# Refining a nanobody against a DUF3108 domain-containing protein

A phenylalanine on a short, hydrophobic helix is the landmark of this site on a DUF3108 domain-containing protein from Saccharospirillaceae. Every complex described here is a computer model, so each binding outcome is a prediction and not a measurement.

Target sequence: MKLISIGLLGLLLSTGSTAANWDLMGTARDPETGSLIYREFHRVNINSDNSKTRVVEYRDEDDELMVIKTLVTPEGRPYLPELEWDDRIQSSTIIGRFNEGIYQQRIDRPDGNTVERAQLSDLQNTVLDAGFDQYLQDRMTDIIDNGRIDFDFLSLGAGRTYAFTAQLQSLNDNTIEVRVAPRSAIIRFFVDPIDLVYDRETLALQRYQGITNFRRDGSIVNAIIEYEYLTNNSTEG

Starting nanobody: DVQLVESGGGLVQPGGSLRLSCAASESIFSNGLMAWYRQGPGEQRELVAVISSSGRTLYADSVKGRFTISRDNAKNMVYLLMSNLRPEDTAVYYCNRLDEEPWGQGTQVTVSS

The predicted pose of the binder on its target:
């Protein structure tokens, strides 16, 4: 597998670089080897109706685009955004919509499409992938004060929810460490926990260790993802 | 449609063996923990064994060491090899993703004393 390409002529790639105004970048590495798996580039815009649009580009070690994820978060529902996952390698799309207690995923592939549904029993504590970070940030005082919180996580790839716990592991001068794991002892036996490191003052996520939305050879890929916040400018001048 | 088809049940003497099979649709199989359950006469349905896509397994204490769950990802099949069967193992056996509905018809296992 030859990964290093000359695509770094990309210093000349000002065309199309309008997407280069990223708010943050995550670098995902194999927890065992340290090898680069992918980078994720995030941009968040607030729309005129106060909904938020987050665009995430997932790029491989050669900086080639693998996936574009688009999340639209309505103002009144910050943890259950509408979702599009555009897998440009497999030429497939997942479109996630929430309506009246039902999360529905439609998966379009070159050979056909499928629709899966998950009924959500606890709408106030049900969290989709990108709503995960905001949810834990909003609940961080509860995590610190009580040592744990419980919530339902909607898995992008499974089309169903899993009951999870976020538990305080460590509270340091500069960081808050939280472990997120399935509440079910049976599922916990099969699914590794997610370990998170937050900046104590800003609550910005600094590091994520756990399962990802990617598969390799049928197995879920685990990663350590370190985030760099790309402070560009003051837009409120 | 969700489709689960269990087979391989039958009548067997104590100490005997049976192999149950479960054919599942690709959408059920590829993204889930697959499990076998059983429901004896007048009993609640109980978990028997679970297997992950990578082949990790978990067993109920009552069957540990006697039953083996396995899966064939290429064929979307889950199996339950039951050995050293006892009358208490008499039940309708069902497969499914862990904690999911609906259920298939199941397959009857009867261990006659």
């Amino acid at each position: 597998m030859k990964l290093i390409s000359i695509g770094l002529l990309g210093l000349l790639l000002s065309t199309g670089s309008t997407a280069a105004n990223w708010d943050l970048m995550g670098t995902a590495r194999d927890p065992e080897t340290g090898s680069l798996i992918y980078r994720e580039f995030h941009r968040v815009n607030i729309n005129s109706d106060n909904s938020k649009t987050r665009v995430v580009e997932y790029r491989d070690e050669d900086d080639e685009l693998m996936v574009i994820k688009t999340l639209v978060t309505p103002e009144g529902r910050p943890y259950l955004p509408e979702l599009e996952w555009d897998d440009r390698i497999q030429s497939s799309t997942i479109i996630g919509r929430f309506n009246e207690g039902i999360y529905q995923q439609r998966i379009d592939r070159p050979d056909g499409n499928t629709v899966e549904r998950a009924q959500l029993s606890d709408l106030q504590n049900t969290v989709l992938d990108a709503g995960f970070d905001q949810y834990l940030q909003d609940r961080m005082t509860d995590i610190i004060d009580n040592g744990r919180i419980d919530f339902d996580f909607l898995s992008l790839g499974a089309g169903r929810t899993y009951a999870f716990t976020a538990q305080l592991q460590s509270l340091n001068d500069n960081t808050i460490e939280v472990r997120v794991a399935p509440r079910s002892a049976i599922i916990r036996f099969f699914v590794d926990p997610i370990d998170l490191v937050y900046d104590r003052e800003t609550l910005a996520l600094q590091r994520y260790q756990g399962i990802t939305n990617f598969r390799r050879d049928g197995s879920i890929v685990n990663a350590i993802i370190e985030y760099e916040y790309l402070t560009n400018n003051s837009t409120e001048g | 449609d969700v489709q689960l088809v269990e087979s391989g049940g039958g009548l067997v003497q104590p100490g005997g063996s049976l192999r149950l099979s479960c054919a599942a649709s690709e959408s059920i199989f590829s993204n889930g923990l697959m499990a076998w359950y059983r429901q004896g006469p007048g009993e609640q349905r109980e978990l028997v064994a679970v297997i992950s896509s990578s082949g990790r397994t978990l067993y109920a204490d009552s069957v540990k060491g006697r039953f083996t769950i396995s899966r064939d990802n290429a064929k979307n099949m889950v199996y339950l090899l039951m050995s050293n069967l006892r009358p208490e193992d008499t039940a309708v056996y069902y497969c499914n993703r862990l904690d999911e509905e609906p259920w298939g018809q199941g397959t009857q296992v009867t261990v006659s004393s």

Residues are numbered sequentially along each chain, not by an antibody scheme. At the start, the binder's Leu33, Val50, Ser52, Arg56 and Leu58 surround that landmark, the target's Phe190. Binder Leu98 lies against target Ile186 and Ile187, while binder Asn31 hydrogen-bonds to target Arg215. Each mutant is made from, and compared with, the best design so far.

## Ser54 to Thr

This CDR2 replacement is predicted to leave binding about the same. Serine has no steady contact, and threonine only grazes target Ser219, so the added methyl group seems to offer little. Ser54 stays.

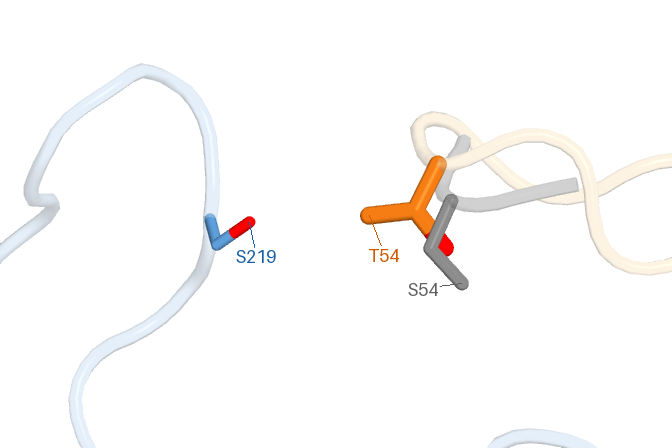
Ser54 to Thr near target Ser219, with the old side chain in gray, the new one in orange and target residues in blue. Dashes in these pictures mark polar contacts in a single prediction; a bond that most other predictions lack is treated as absent in the text.

## Leu33 to Pro, Arg56 to Ile and Arg97 to Asn

Together these are expected to hurt greatly, and the mutant is dropped. It cannot be placed reliably on the target, so its contacts are unknown. Leu33 had covered target Ile187 and Phe190, Arg56 had hydrogen-bonded to the target's Phe189 backbone, and Arg97 had brushed target Ala158. Proline may distort CDR1, and isoleucine cannot donate a side-chain hydrogen bond, but neither effect is isolated.

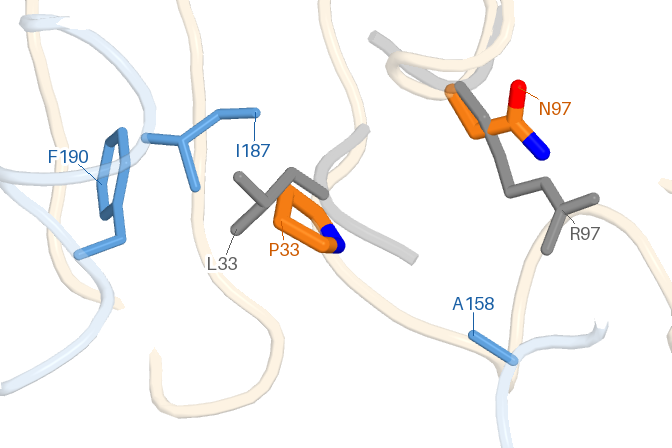
Leu33 to Pro and Arg97 to Asn, overlaid on the earlier pose near target Ala158, Ile187 and Phe190.

## Glu100 to Asp

Shortening this CDR3 side chain is predicted to strengthen binding. Glutamate only rests against target Arg160, whereas aspartate also forms a salt bridge with it, probably because its carboxylate sits better in this pose. Binder Arg97 now touches Arg160 too, despite their like charges. Asp100 is carried forward.

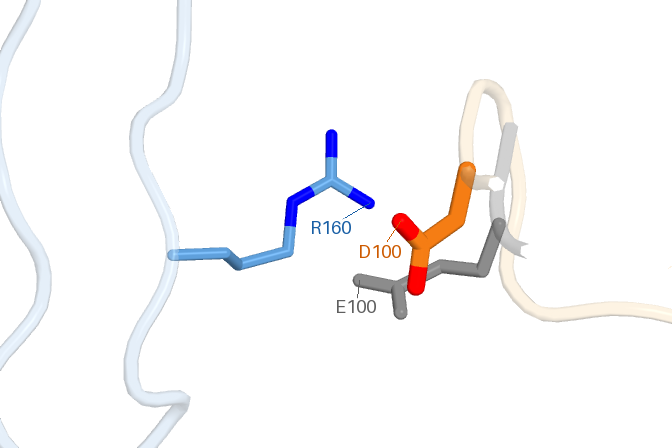
Glu100 to Asp beside target Arg160.

## Arg56 to Lys and Leu98 to Val

The pair is expected to help, and both replacements are kept. Lysine, like arginine, lies along target Phe189 and Phe190 and hydrogen-bonds to the Phe189 backbone. Valine preserves leucine's contacts with target Ile186 and Ile187 and its backbone hydrogen bond to target Arg160.

The gain appears next door, where binder Asp99 forms a hydrogen bond to target Ser184. A smaller residue at 98 may let CDR3 settle closer, though either replacement could be responsible.

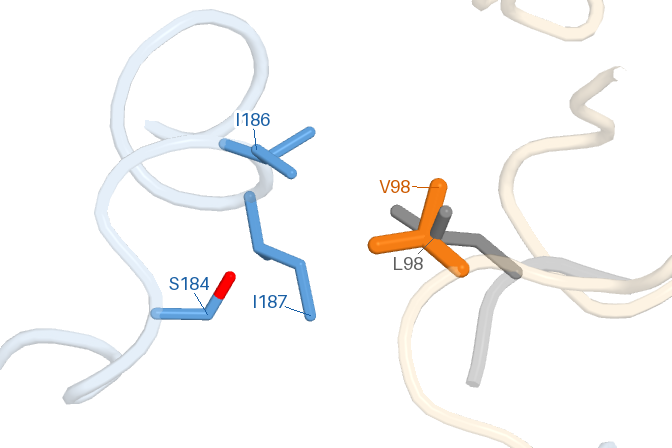
Leu98 to Val near target Ser184, Ile186 and Ile187.

## Ser52 to Trp and Asp99 to Leu

This mutant is predicted to weaken binding sharply and is discarded. No dependable pose emerges. Ser52 had sat against target Phe190, where tryptophan may be too bulky. Asp99 had hydrogen-bonded to target Ser184 and, through its backbone, to Arg160, and leucine lacks a polar side chain to stand in for it.

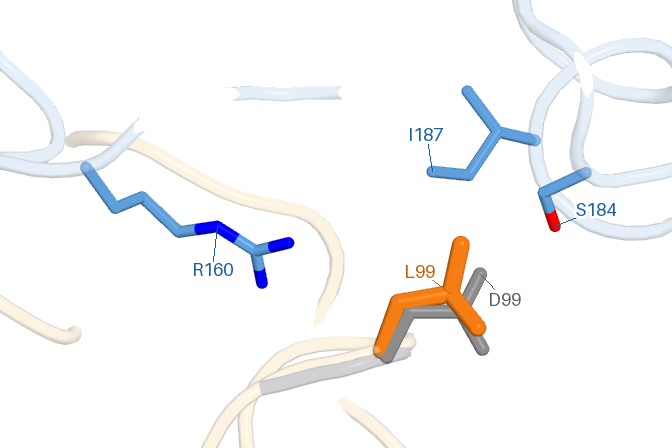
Asp99 to Leu, overlaid on the earlier pose near target Arg160, Ser184 and Ile187.

## Leu58 to Phe

An aromatic ring here is expected to make little difference. Leucine already meets target Phe189 and Phe190, and phenylalanine also reaches Ile186. Either hydrophobic side chain seems adequate, and Leu58 remains.

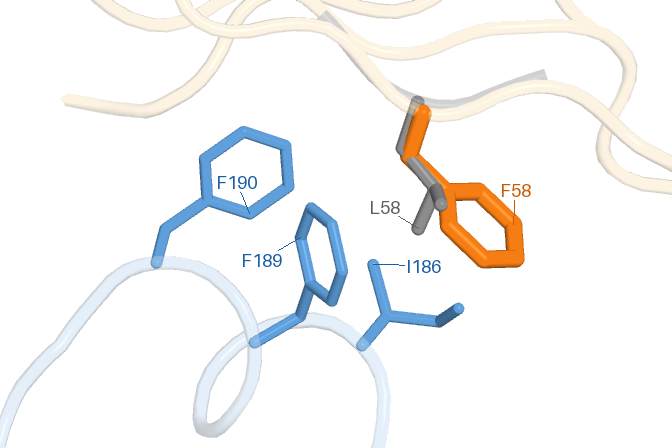
Leu58 to Phe against target Ile186, Phe189 and Phe190.

## Leu33 to Met

Methionine is predicted to weaken binding, so Leu33 is retained. Both residues touch target Ile187 and Phe190, and the contacts alone do not explain the loss. Branched leucine may fit more snugly than flexible methionine.

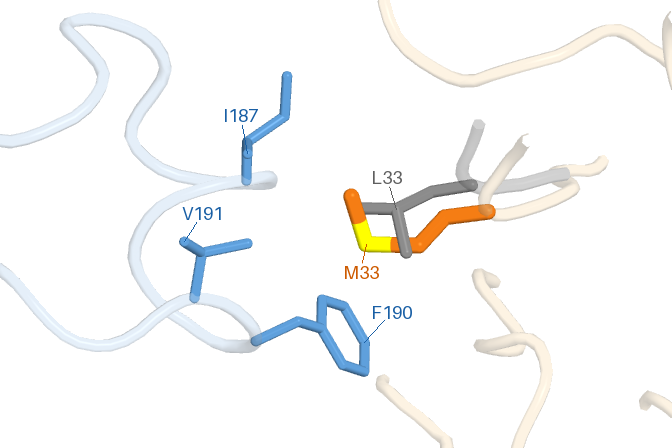
Leu33 to Met near target Ile187, Phe190 and Val191.

## Ser30 to Leu, Gly32 to Ala and Ser53 to Asp

These replacements are expected to help greatly, and this mutant becomes the best design so far. Neither serine had a steady partner. Now Leu30 lies against target Arg117 and hydrogen-bonds to it through the binder backbone, while Asp53 forms a salt bridge with target Arg215. Ala32 gives up glycine's faint contact with target Tyr162.

More of CDR1 joins in: Glu26 pairs with target Arg109 and touches Val115, and Ser27 meets Arg117. Binder Asp100 loses its salt bridge to Arg160. The broader interface plausibly outweighs that loss, but no single replacement can take the credit.

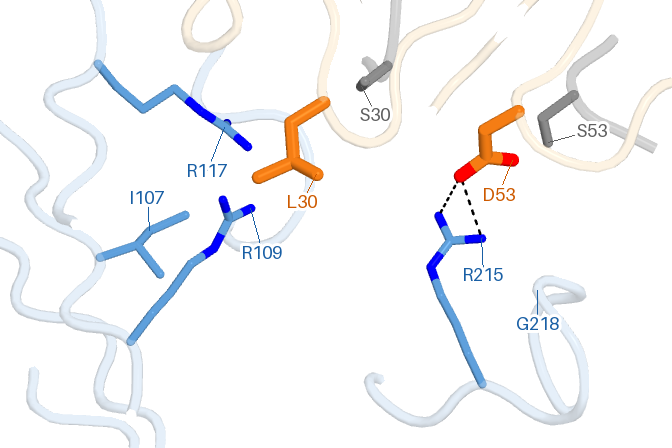
Ser30 to Leu and Ser53 to Asp among target Ile107, Arg109, Arg117, Arg215 and Gly218.

## Ser54 to Gly, Leu58 to His and Asp100 to Gly

A large loss of binding is predicted, and none of these is kept. The glycines give up a slight contact with target Gly218 at position 54 and the contact with target Arg160 at 100. His58 still meets target Phe189 and Phe190, although it is more polar than leucine. Farther away, binder Glu26, Ser27 and Leu30 stop nestling against target Val115 and Arg117, which may account for much of the damage.

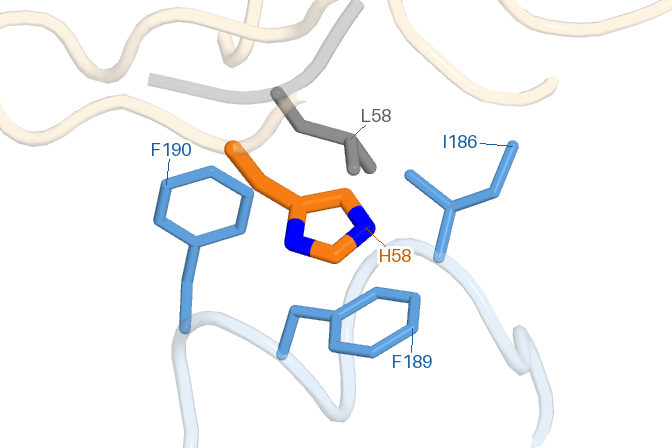
Leu58 to His beside target Ile186, Phe189 and Phe190.

## Asn31 to Ser and Asp100 to His

This combination is expected to hurt badly and is set aside. In the best design so far, Asn31 touches target Gly157 and hydrogen-bonds to its backbone. Serine, perhaps too short, finds no steady partner. His100 still touches target Arg160, but the pose shifts, and binder Glu26 and Ser27 lose their contacts with the target's strands.

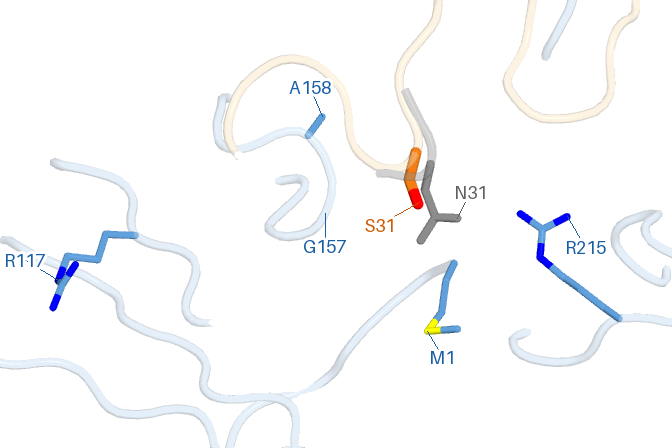
Asn31 to Ser with target Met1, Arg117, Gly157, Ala158 and Arg215.

## Asp100 to Val

Binding is predicted to stay about level, and Asp100 is left in place. Valine also rests against target Arg160. Binder Arg97 loses both its hydrogen bond to the target's Ala158 backbone and its like-charge contact with Arg160, which may offset each other. With its salt bridge already gone, the charge at 100 appears dispensable.

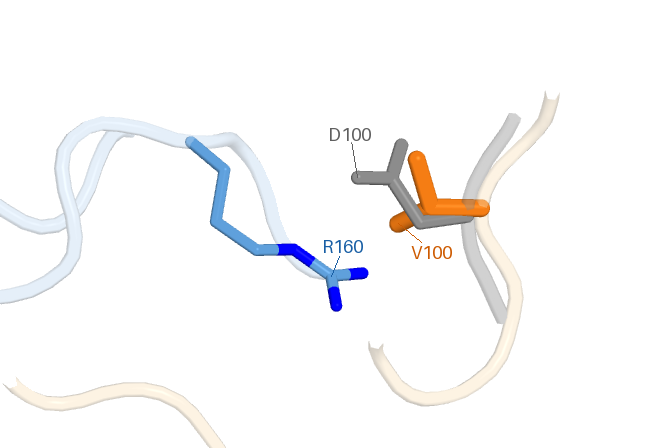
Asp100 to Val beside target Arg160.

## Glu26 to Asp, Leu30 to Phe and Ser52 to Ala

The mutant is expected to hurt binding and is not carried forward. Asp26 keeps the salt bridge to target Arg109 but no longer reaches Val115. Phe30 retains leucine's contacts with target Arg117 and adds Ile107 and Arg109, yet binder Ser27 loses its contact with Arg117. Ala52 touches target Phe190 as serine did. A larger residue touching more partners does not guarantee a better overall fit.

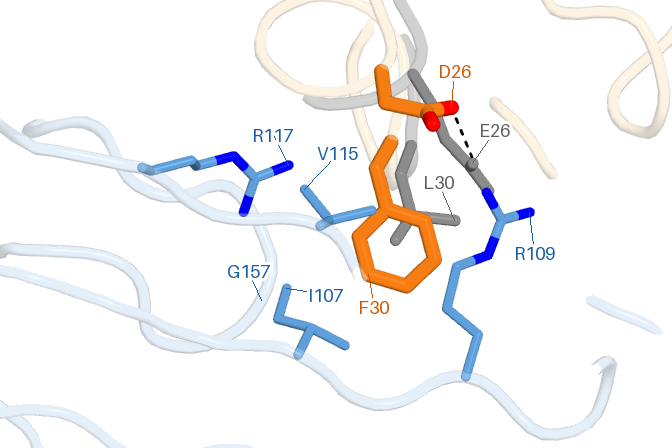
Leu30 to Phe and Glu26 to Asp near target Ile107, Arg109, Val115, Arg117 and Gly157.

## Thr57 to Val, Arg97 to Asp and Asp100 to Glu

These are predicted to weaken binding greatly, and the mutant is rejected. Val57, like threonine, only skims target Phe189 and Phe190. Asp97 and Glu100 both form salt bridges with target Arg160, replacing a like-charge pairing with attraction. However, Arg97's hydrogen bond to the target's Ala158 backbone disappears, as do the contacts of binder Glu26 and Ser27. Better charge matching in CDR3 seems unable to repay those losses.

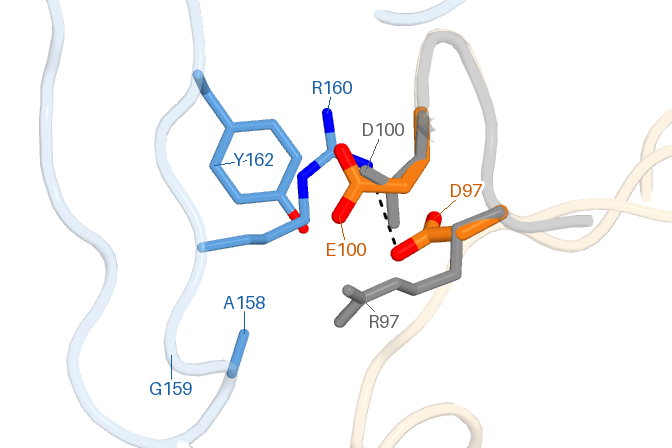
Arg97 to Asp and Asp100 to Glu near target Ala158, Gly159, Arg160 and Tyr162.

## Leu30 to Lys and Ser54 to Thr

The two are expected to hurt severely, so neither is kept. Lys30 loses leucine's hold on target Arg117, and binder Glu26 and Ser27 disengage too, although Asp100 regains its salt bridge to target Arg160. Thr54 loses serine's light touch on target Gly218. Since Thr54 alone was neutral in the starting design, lysine is the likelier cause, probably repelled by target Arg109 and Arg117.

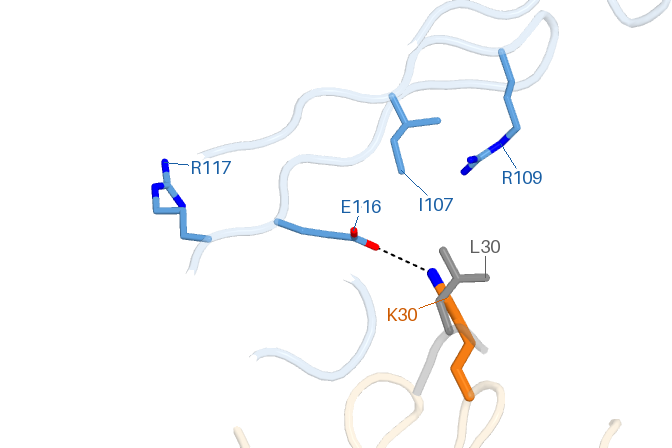
Leu30 to Lys near target Ile107, Arg109, Glu116 and Arg117.

## The resulting design

The best design overall carries Ser30 to Leu, Gly32 to Ala, Ser53 to Asp, Arg56 to Lys, Leu98 to Val and Glu100 to Asp. It is predicted to bind far better than the starting nanobody, with a confidently modelled interface.

Final nanobody: DVQLVESGGGLVQPGGSLRLSCAASESIFLNALMAWYRQGPGEQRELVAVISDSGKTLYADSVKGRFTISRDNAKNMVYLLMSNLRPEDTAVYYCNRVDDEPWGQGTQVTVSS

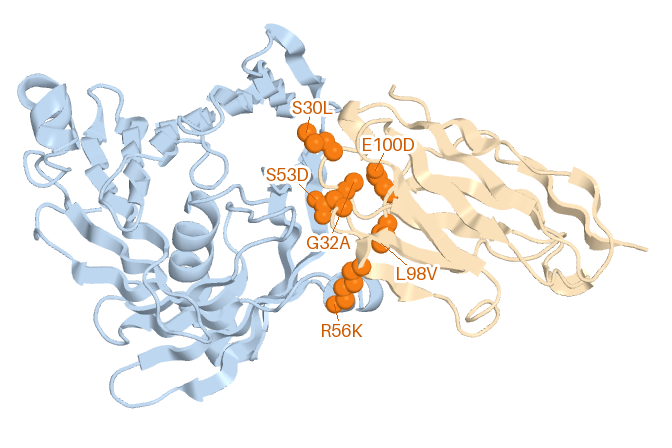
The final complex, with the target in pale blue, the binder in pale orange and side chains that differ from the start as orange spheres.

## What this target wants

The predictions favor a close, largely hydrophobic fit around the target's Ile186, Ile187, Phe189 and Phe190. The binder supplies Leu33, Leu47, Val50, Val98 and leucine or phenylalanine at 58, with a small residue at 52 and a long hydrogen-bond donor at 56.

Around that core, they favor acidic Glu26 and Asp53 facing target Arg109 and Arg215, with Ser27 and Leu30 against Arg117. Binder Asn31, Arg97 and Asp99 provide hydrogen bonds to target Gly157, Ala158 and Ser184, respectively. Position 100 accepts aspartate or valine once CDR1 is engaged.

The models argue against methionine at 33 and a positive charge at 30. Proline at 33, bulk at 52 and a hydrophobic residue at 99 are suspect, though seen only in combinations. Above all, the predictions disfavor trading CDR1's hold on the target's strands for salt bridges to Arg160.